Engineer: The target is the Hypervirulence associated protein TUDOR domain-containing protein from Hymenobacter: MSKEPRSSTFSVGQRVEASHSNPKYNQRQGPITEKVGGGVYAVRFAERTRTVAKRTVTDPAETKNFKLGSLQLVAAAQAPDGEPGAAVQGTLFG

The starting nanobody, numbered sequentially along its chain, is: QVQLQESGGGLVQPGGSLRLSCAASGSISGILLMGWYRQPPGKQREWVATITSGGGTNYADSVKGRFAISRDNAKNTVYLQMNDLKPEDTAVYYCNAVTRRRESWGQGTQVTVSS

The predicted pose of the binder on its target:
Amino acid sequence: MSKEPRSSTFSVGQRVEASHSNPKYNQRQGPITEKVGGGVYAVRFAERTRTVAKRTVTDPAETKNFKLGSLQLVAAAQAPDGEPGAAVQGTLFG
Amino acid sequence: QVQLQESGGGLVQPGGSLRLSCAASGSISGILLMGWYRQPPGKQREWVATITSGGGTNYADSVKGRFAISRDNAKNTVYLQMNDLKPEDTAVYYCNAVTRRRESWGQGTQVTVSS
Repeated sequence: MSKEPRSSTFSVGQRVEASHSNPKYNQRQGPITEKVGGGVYAVRFAERTRTVAKRTVTDPAETKNFKLGSLQLVAAAQAPDGEPGAAVQGTLFG
Repeated sequence: QVQLQESGGGLVQPGGSLRLSCAASGSISGILLMGWYRQPPGKQREWVATITSGGGTNYADSVKGRFAISRDNAKNTVYLQMNDLKPEDTAVYYCNAVTRRRESWGQGTQVTVSS
């Protein structure tokens, strides 16, 4: 039982790109971390840098809420791994 | 920092099963969600499944009903049970963890489904 091909919802874990009038948030990508409700989703942005007039601007890591219409699915970016075999600190989901 | 190590990949016939494991180490208490992604040959990495700290699970449509993500918090490990495997499932499978500050990725484990 498949609905129409274009989804009207997102799932936690899917990666999206946000559209926003503030350059700090525009075209930023990250995973959805929560369905807030009412078509609103929390998106986790990793820290990024961009060049503006030969200066480096840092947009800090943060979670920000967006409505469905401000988000579009994207492919995951590949990132380097950390060091293997590190000592465990804490409990998973703890 | 969080480090992730995948294992359990291999060569399997269509219709077969594999179970992938992802062991987490380092500063793991801050992990909000973990998941699996895969990169088929010549394609971009795509999302497969996610498990949250509260235990909720979500799956891509292409694997729903065939794959199951689970966790063993005592072992700091997340699993991906893959059943009814198809040639289209051939990919490098990557484990992912999301914290408040960053994401971590494993090195990947190859799954090959061939007749």

Every structure and binding effect here is a computational prediction, not a measurement. What does I28T in CDR1 do?

Analyst: The modelled interaction barely changes, so the start remains the running best. Binder Ile28 lies along target Val88 to Leu92, with a backbone hydrogen bond to Gln89. The smaller, polar threonine keeps no steady contact, so this grip seems dispensable here.

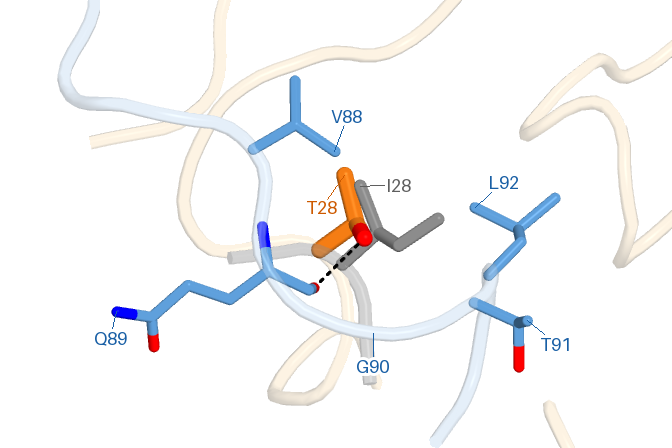
I28T beside target Val88 to Leu92, with the old side chain gray, the new one orange and the target blue. Each close-up shows one of several predicted models, with close polar atoms joined by dashes; the description keeps to bonds found in a majority of the models.

Engineer: And E103L in CDR3?

Analyst: The modelled interaction gets weaker. Binder Glu103 forms a salt bridge with target Arg15, which leucine cannot do. That probably matters, though the variant's placement is uncertain.

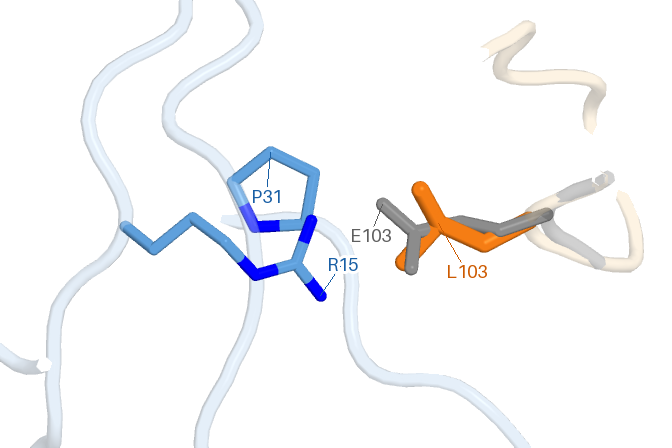
E103L laid onto the earlier pose, near target Arg15 and Pro31.

Engineer: What about N58Y in CDR2?

Analyst: It strengthens the modelled interaction and becomes the running best. The asparagine touches target Ser11, whereas tyrosine rests on Val12, plausibly a good hydrophobic partner for its ring. Elsewhere, binder Leu32 gains contact with target Arg44, and binder Arg101 gains a salt bridge and backbone hydrogen bond with target Glu47.

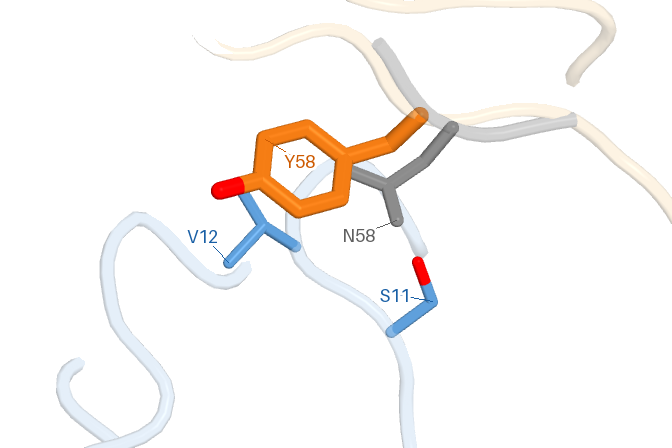
N58Y beside target Ser11 and Val12.

Engineer: How does V98H in CDR3 fare?

Analyst: The modelled interaction holds level, so valine stays. It touches target Pro31 and Arg44, while histidine keeps only Pro31. Binder Tyr37 also loses its contacts with target Arg15, at no evident net cost.

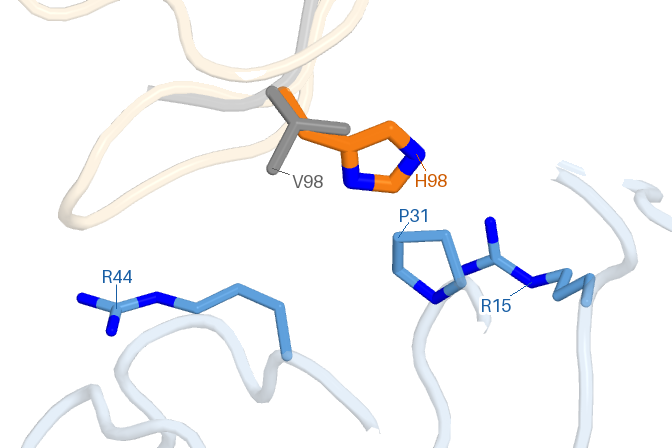
V98H among target Arg15, Pro31 and Arg44.

Engineer: What comes of G26D/S27N/L33F in CDR1?

Analyst: A much weaker modelled interaction, with no reliable pose. In the running best, binder Gly26 hydrogen-bonds to the backbone of target Ala87 and Gln89, binder Ser27 bonds to Gln89, and binder Leu33 sits against target Pro31 and Thr33. Added bulk could disturb either patch, but no single swap can be blamed.

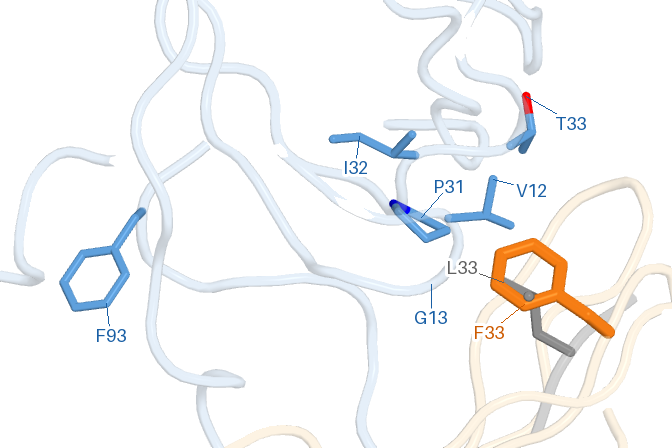
L33F near target Pro31, Thr33 and Phe93.

Engineer: And Y58D/R101D?

Analyst: The modelled interaction weakens sharply, and the placement becomes uncertain. The pair removes the ring on target Val12 and puts a negative charge where arginine pairs with target Glu47. Either could be costly.

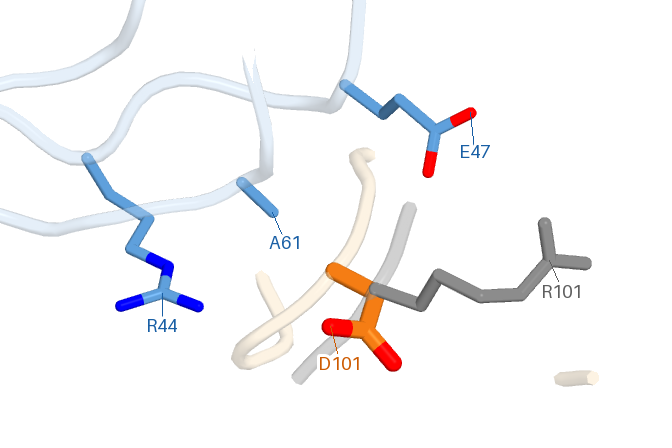
R101D near target Arg44, Glu47 and Ala61.

Engineer: What about Y58D alone?

Analyst: That is enough to make the modelled interaction much weaker, again without a dependable pose. A short, charged side chain is probably a poor substitute for a ring against hydrophobic target Val12.

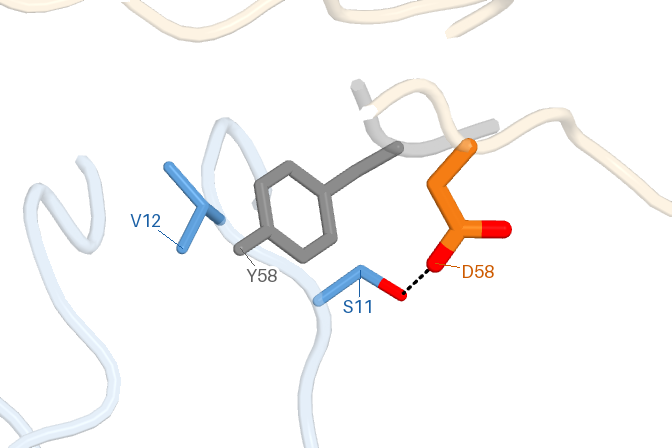
Y58D beside target Ser11 and Val12.

Engineer: How about G26E/E103Q?

Analyst: The modelled interaction gets far weaker. The pose shifts, and binder Glu26 loses glycine's backbone bonds to target Ala87 and Gln89. Binder Gln103 still hydrogen-bonds to target Arg15 but lacks the charge for a salt bridge. The two effects cannot be separated.

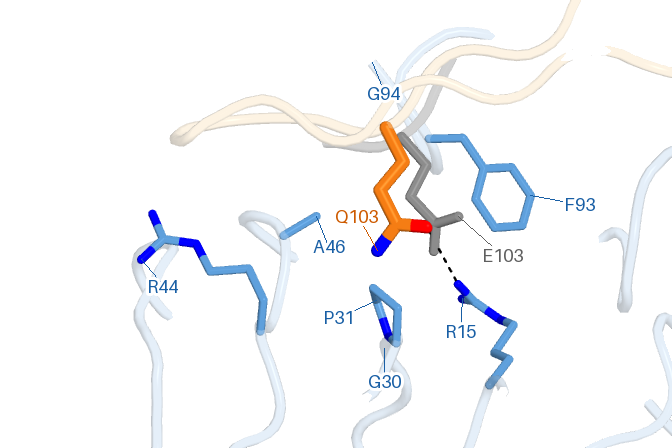
E103Q near target Arg15, Pro31 and Arg44, with the old binder laid onto the new pose.

Engineer: What does T99E/R100Q in CDR3 do?

Analyst: The modelled interaction gets stronger, and both swaps join the running best. Binder position 99 only grazes target Arg44 before and after, and position 100 keeps its backbone hydrogen bond to it. The contacts don't explain the gain, though a more negative loop may suit that positive arginine.

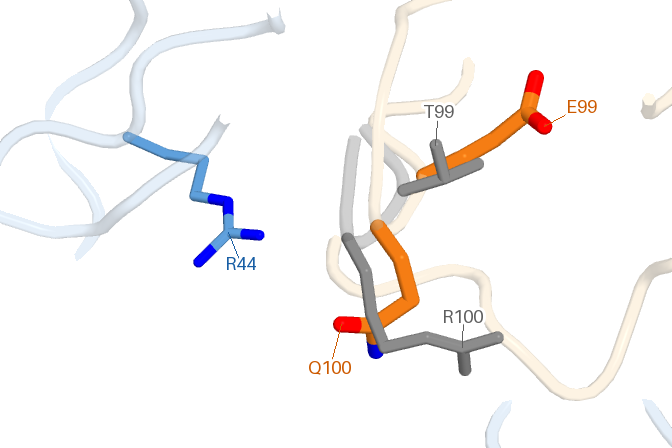
T99E/R100Q beside target Arg44.

Engineer: And I28T/Q100G/R101N?

Analyst: This leaves the modelled interaction much weaker. Binder Thr28 trades packing on target Gly90 and Thr91 for hydrogen bonds to their backbone, still touching Leu92. Binder Gly100 and Asn101 keep their backbone bonds, but the salt bridge to target Glu47 disappears. Since I28T alone was neutral earlier, suspicion falls on the lost charge or glycine's flexibility.

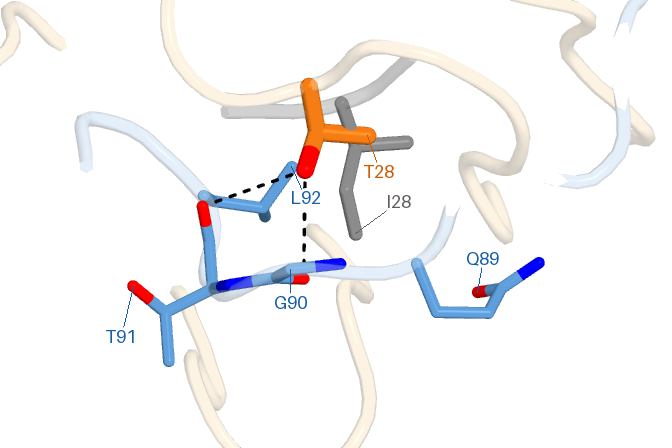
I28T beside target Gln89 to Leu92.

Engineer: What happens with I28L/T52W/S53V?

Analyst: The modelled interaction falls steeply, and no pose is trustworthy. Beforehand, binder Ile28 lies on target Gly90 to Leu92, while in CDR2 Thr52 brushes target Val12 and Phe93 and Ser53 contacts Phe93. Tryptophan and valine might crowd that spot, but neither is tested alone.

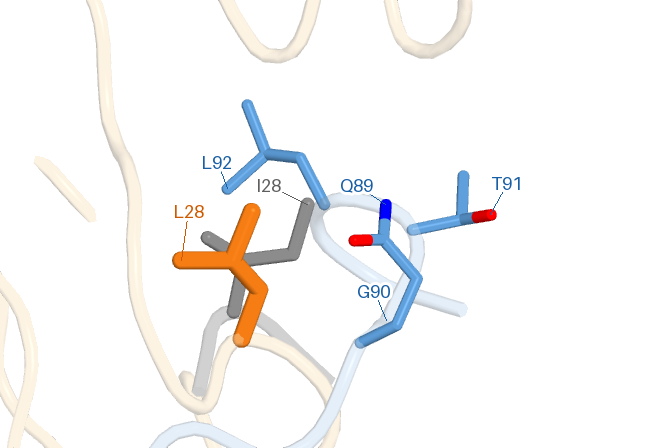
I28L beside target Gln89 to Leu92.

Engineer: How does G26D/L33I do?

Analyst: It weakens the modelled interaction. Like leucine, binder Ile33 contacts target Pro31 and Thr33, but binder Asp26 loses glycine's backbone bond to target Gln89 and the pose moves. That points tentatively to position 26, where the loop may need glycine's backbone freedom.

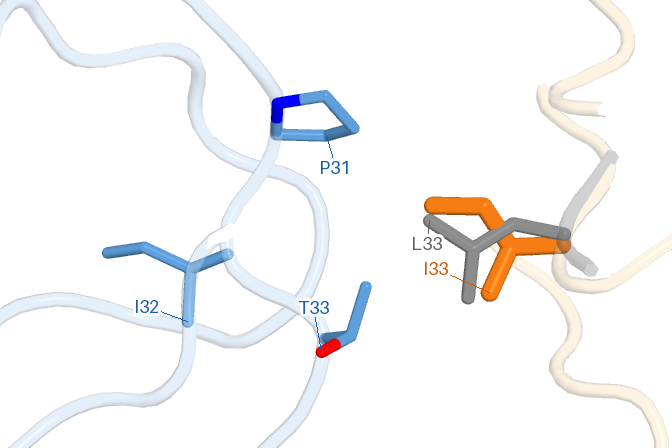
L33I beside target Pro31, Ile32 and Thr33, with the old binder laid onto the new pose.

Engineer: And T52M/V98H?

Analyst: The modelled interaction is essentially unchanged, so neither swap is kept. The longer methionine reaches target Thr33, but binder Leu33 loses that same contact, perhaps an even trade. Binder His98 touches target Pro31, as valine does, and binder Tyr37 loses its hydrogen bond to target Arg15.

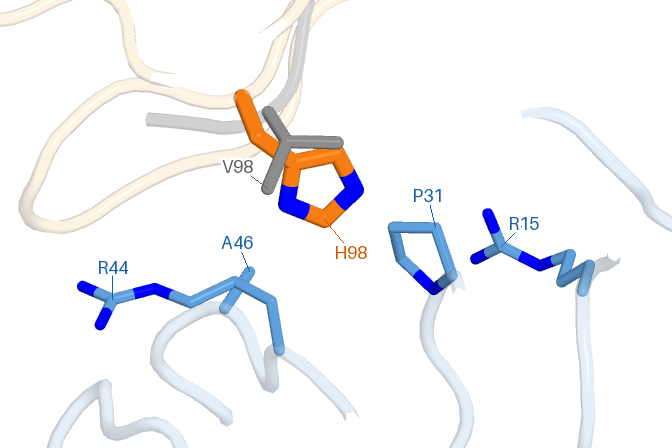
V98H near target Arg15, Pro31 and Arg44, with the old binder laid onto the new pose.

Engineer: What about I28Y/L32R/T50I?

Analyst: The modelled interaction is far weaker, with no settled placement. The swaps alter binder contacts with target Gly90 to Leu92, Arg44 and Gly13, respectively. An arginine facing target Arg44 could be repelled, though the two bulkier side chains may also fit poorly.

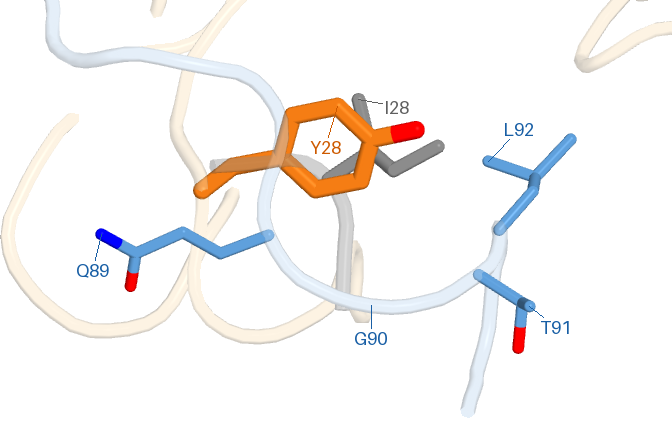
I28Y laid onto the earlier pose, beside target Gln89 to Leu92.

Engineer: What does R101D do by itself?

Analyst: It greatly weakens the modelled interaction. The backbone hydrogen bond to target Glu47 survives, but the salt bridge goes and two acids are left close together. The side chain's positive charge appears to be what counts.

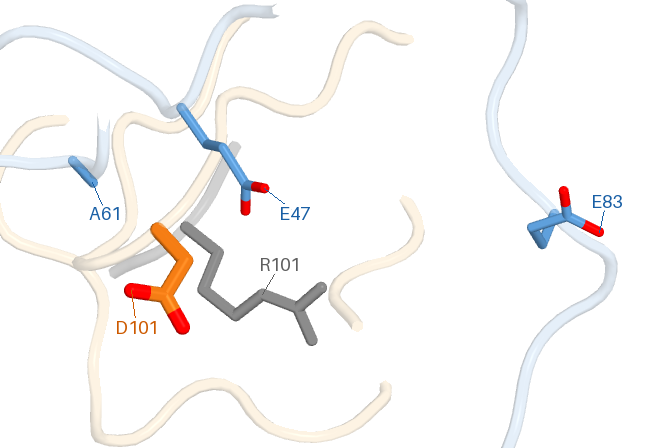
R101D near target Glu47, Ala61 and Glu83.

Engineer: And G26F/Y58G?

Analyst: Here the modelled interaction gets much weaker. Binder Phe26 loses the backbone bond to target Gln89, and binder Gly58, lacking the ring, hardly reaches target Val12. The pose shifts, and framework residues Gln44, Arg45 and Trp105 lose packing on target Ala75 and Ala76. Either swap could be responsible.

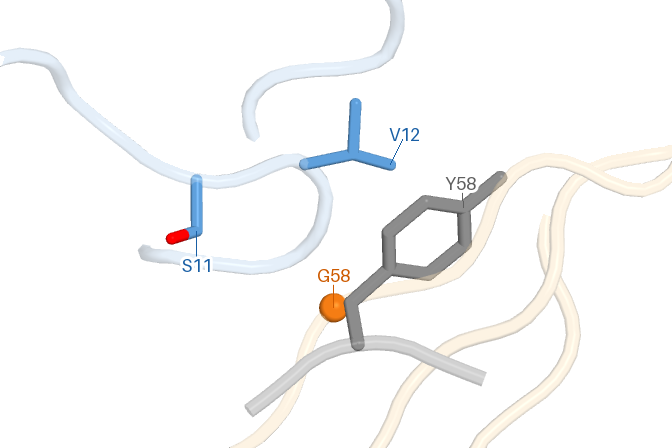
Y58G beside target Ser11 and Val12.

Engineer: What comes of T52M/V98H/E99D?

Analyst: A stronger modelled interaction, and all three enter the running best. Binder Met52 again takes over target Thr33, while binder His98 now touches both target Pro31 and Arg44. T52M/V98H alone was neutral, so E99D makes the difference in this setting. Aspartate only skims target Arg44, as glutamate did, so its shorter side chain may help indirectly by settling the loop.

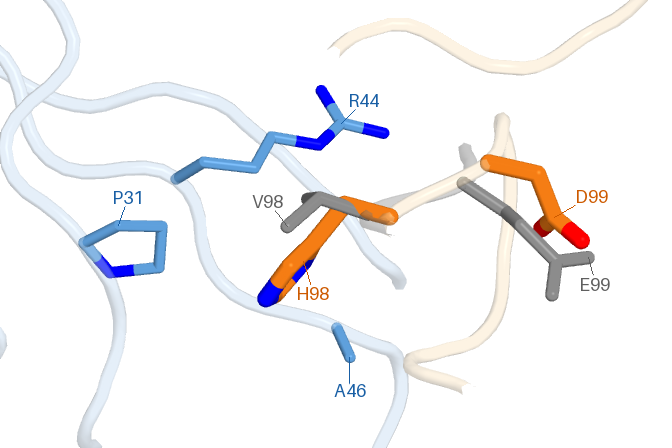
V98H/E99D near target Pro31, Arg44 and Ala46.

Engineer: How does S27W/M52S/H98L fare?

Analyst: The modelled interaction weakens greatly. Binder position 27 has no steady contact either way, Ser52 loses methionine's hold on target Thr33, and Leu98 keeps target Pro31 and Arg44. The pose shifts, costing binder Tyr37 and Trp47 their hydrogen bonds to target Arg15 and Gly13, though Tyr37 picks up Gly13. No one swap clearly explains the drop.

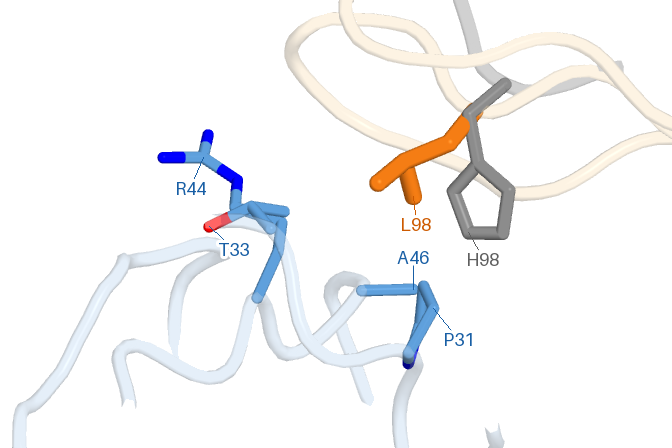
H98L near target Pro31, Thr33 and Arg44.

Engineer: And S27Q/M52L?

Analyst: The modelled interaction stays about the same, and the running best stands. Binder Gln27 just reaches target Gln89, while binder Leu52 trades methionine's packing on target Thr33 for light touches on Val12, Thr33 and Phe93. Both positions seem to allow some variation.

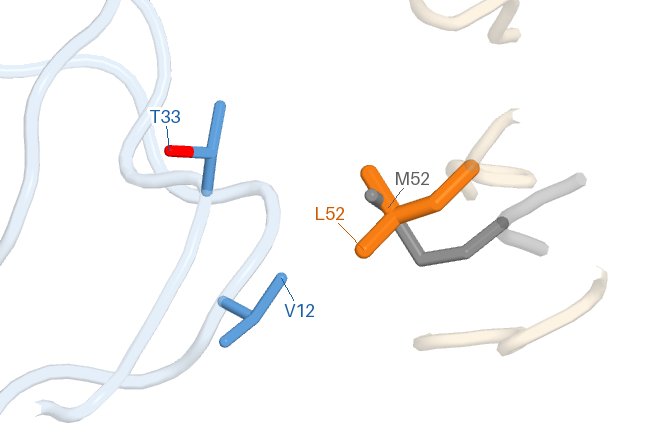
M52L beside target Val12 and Thr33.

Engineer: Which design is best overall?

Analyst: The one carrying T52M/N58Y/V98H/T99D/R100Q. Its modelled interaction is far stronger than the start's, and its interface is predicted with confidence. Its sequence is: QVQLQESGGGLVQPGGSLRLSCAASGSISGILLMGWYRQPPGKQREWVATIMSGGGTYYADSVKGRFAISRDNAKNTVYLQMNDLKPEDTAVYYCNAHDQRRESWGQGTQVTVSS

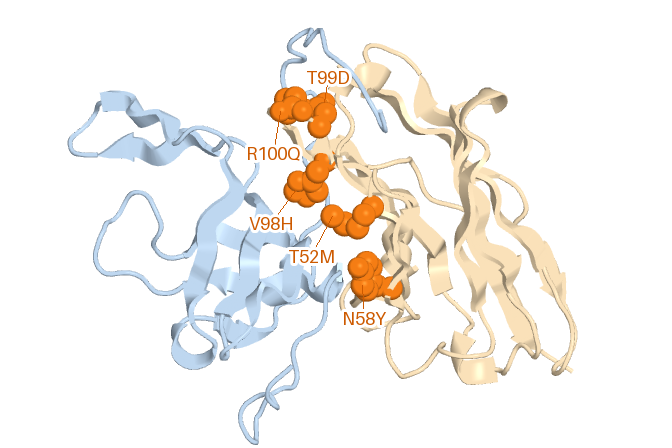
The final complex, with the target pale blue, the binder pale orange and the side chains that differ from the start as orange spheres.

Engineer: What does this target want from a binder?

Analyst: The predictions favor two charge pairs, binder Arg101 with target Glu47 and binder Glu103 with target Arg15, plus a ring at binder position 58 against target Val12. Near target Arg44, they favor an acidic, less positive CDR3 stretch, with His98, Asp99 and Gln100 working as a set.

Hydrophobic packing carries much of the rest. Binder Leu33 meets target Pro31, Met52 meets target Thr33, and Ile31 and Met34 meet target Phe93. In the framework, Tyr37 and Trp47 hold target Val12 to Arg15, while Arg45 and Trp105 lie on target Ala76, though no swap tests these.

The predictions argue most clearly against aspartate at binder position 58 or 101 and leucine at 103. Replacing binder Gly26 also looks risky, although that evidence comes only from combined swaps.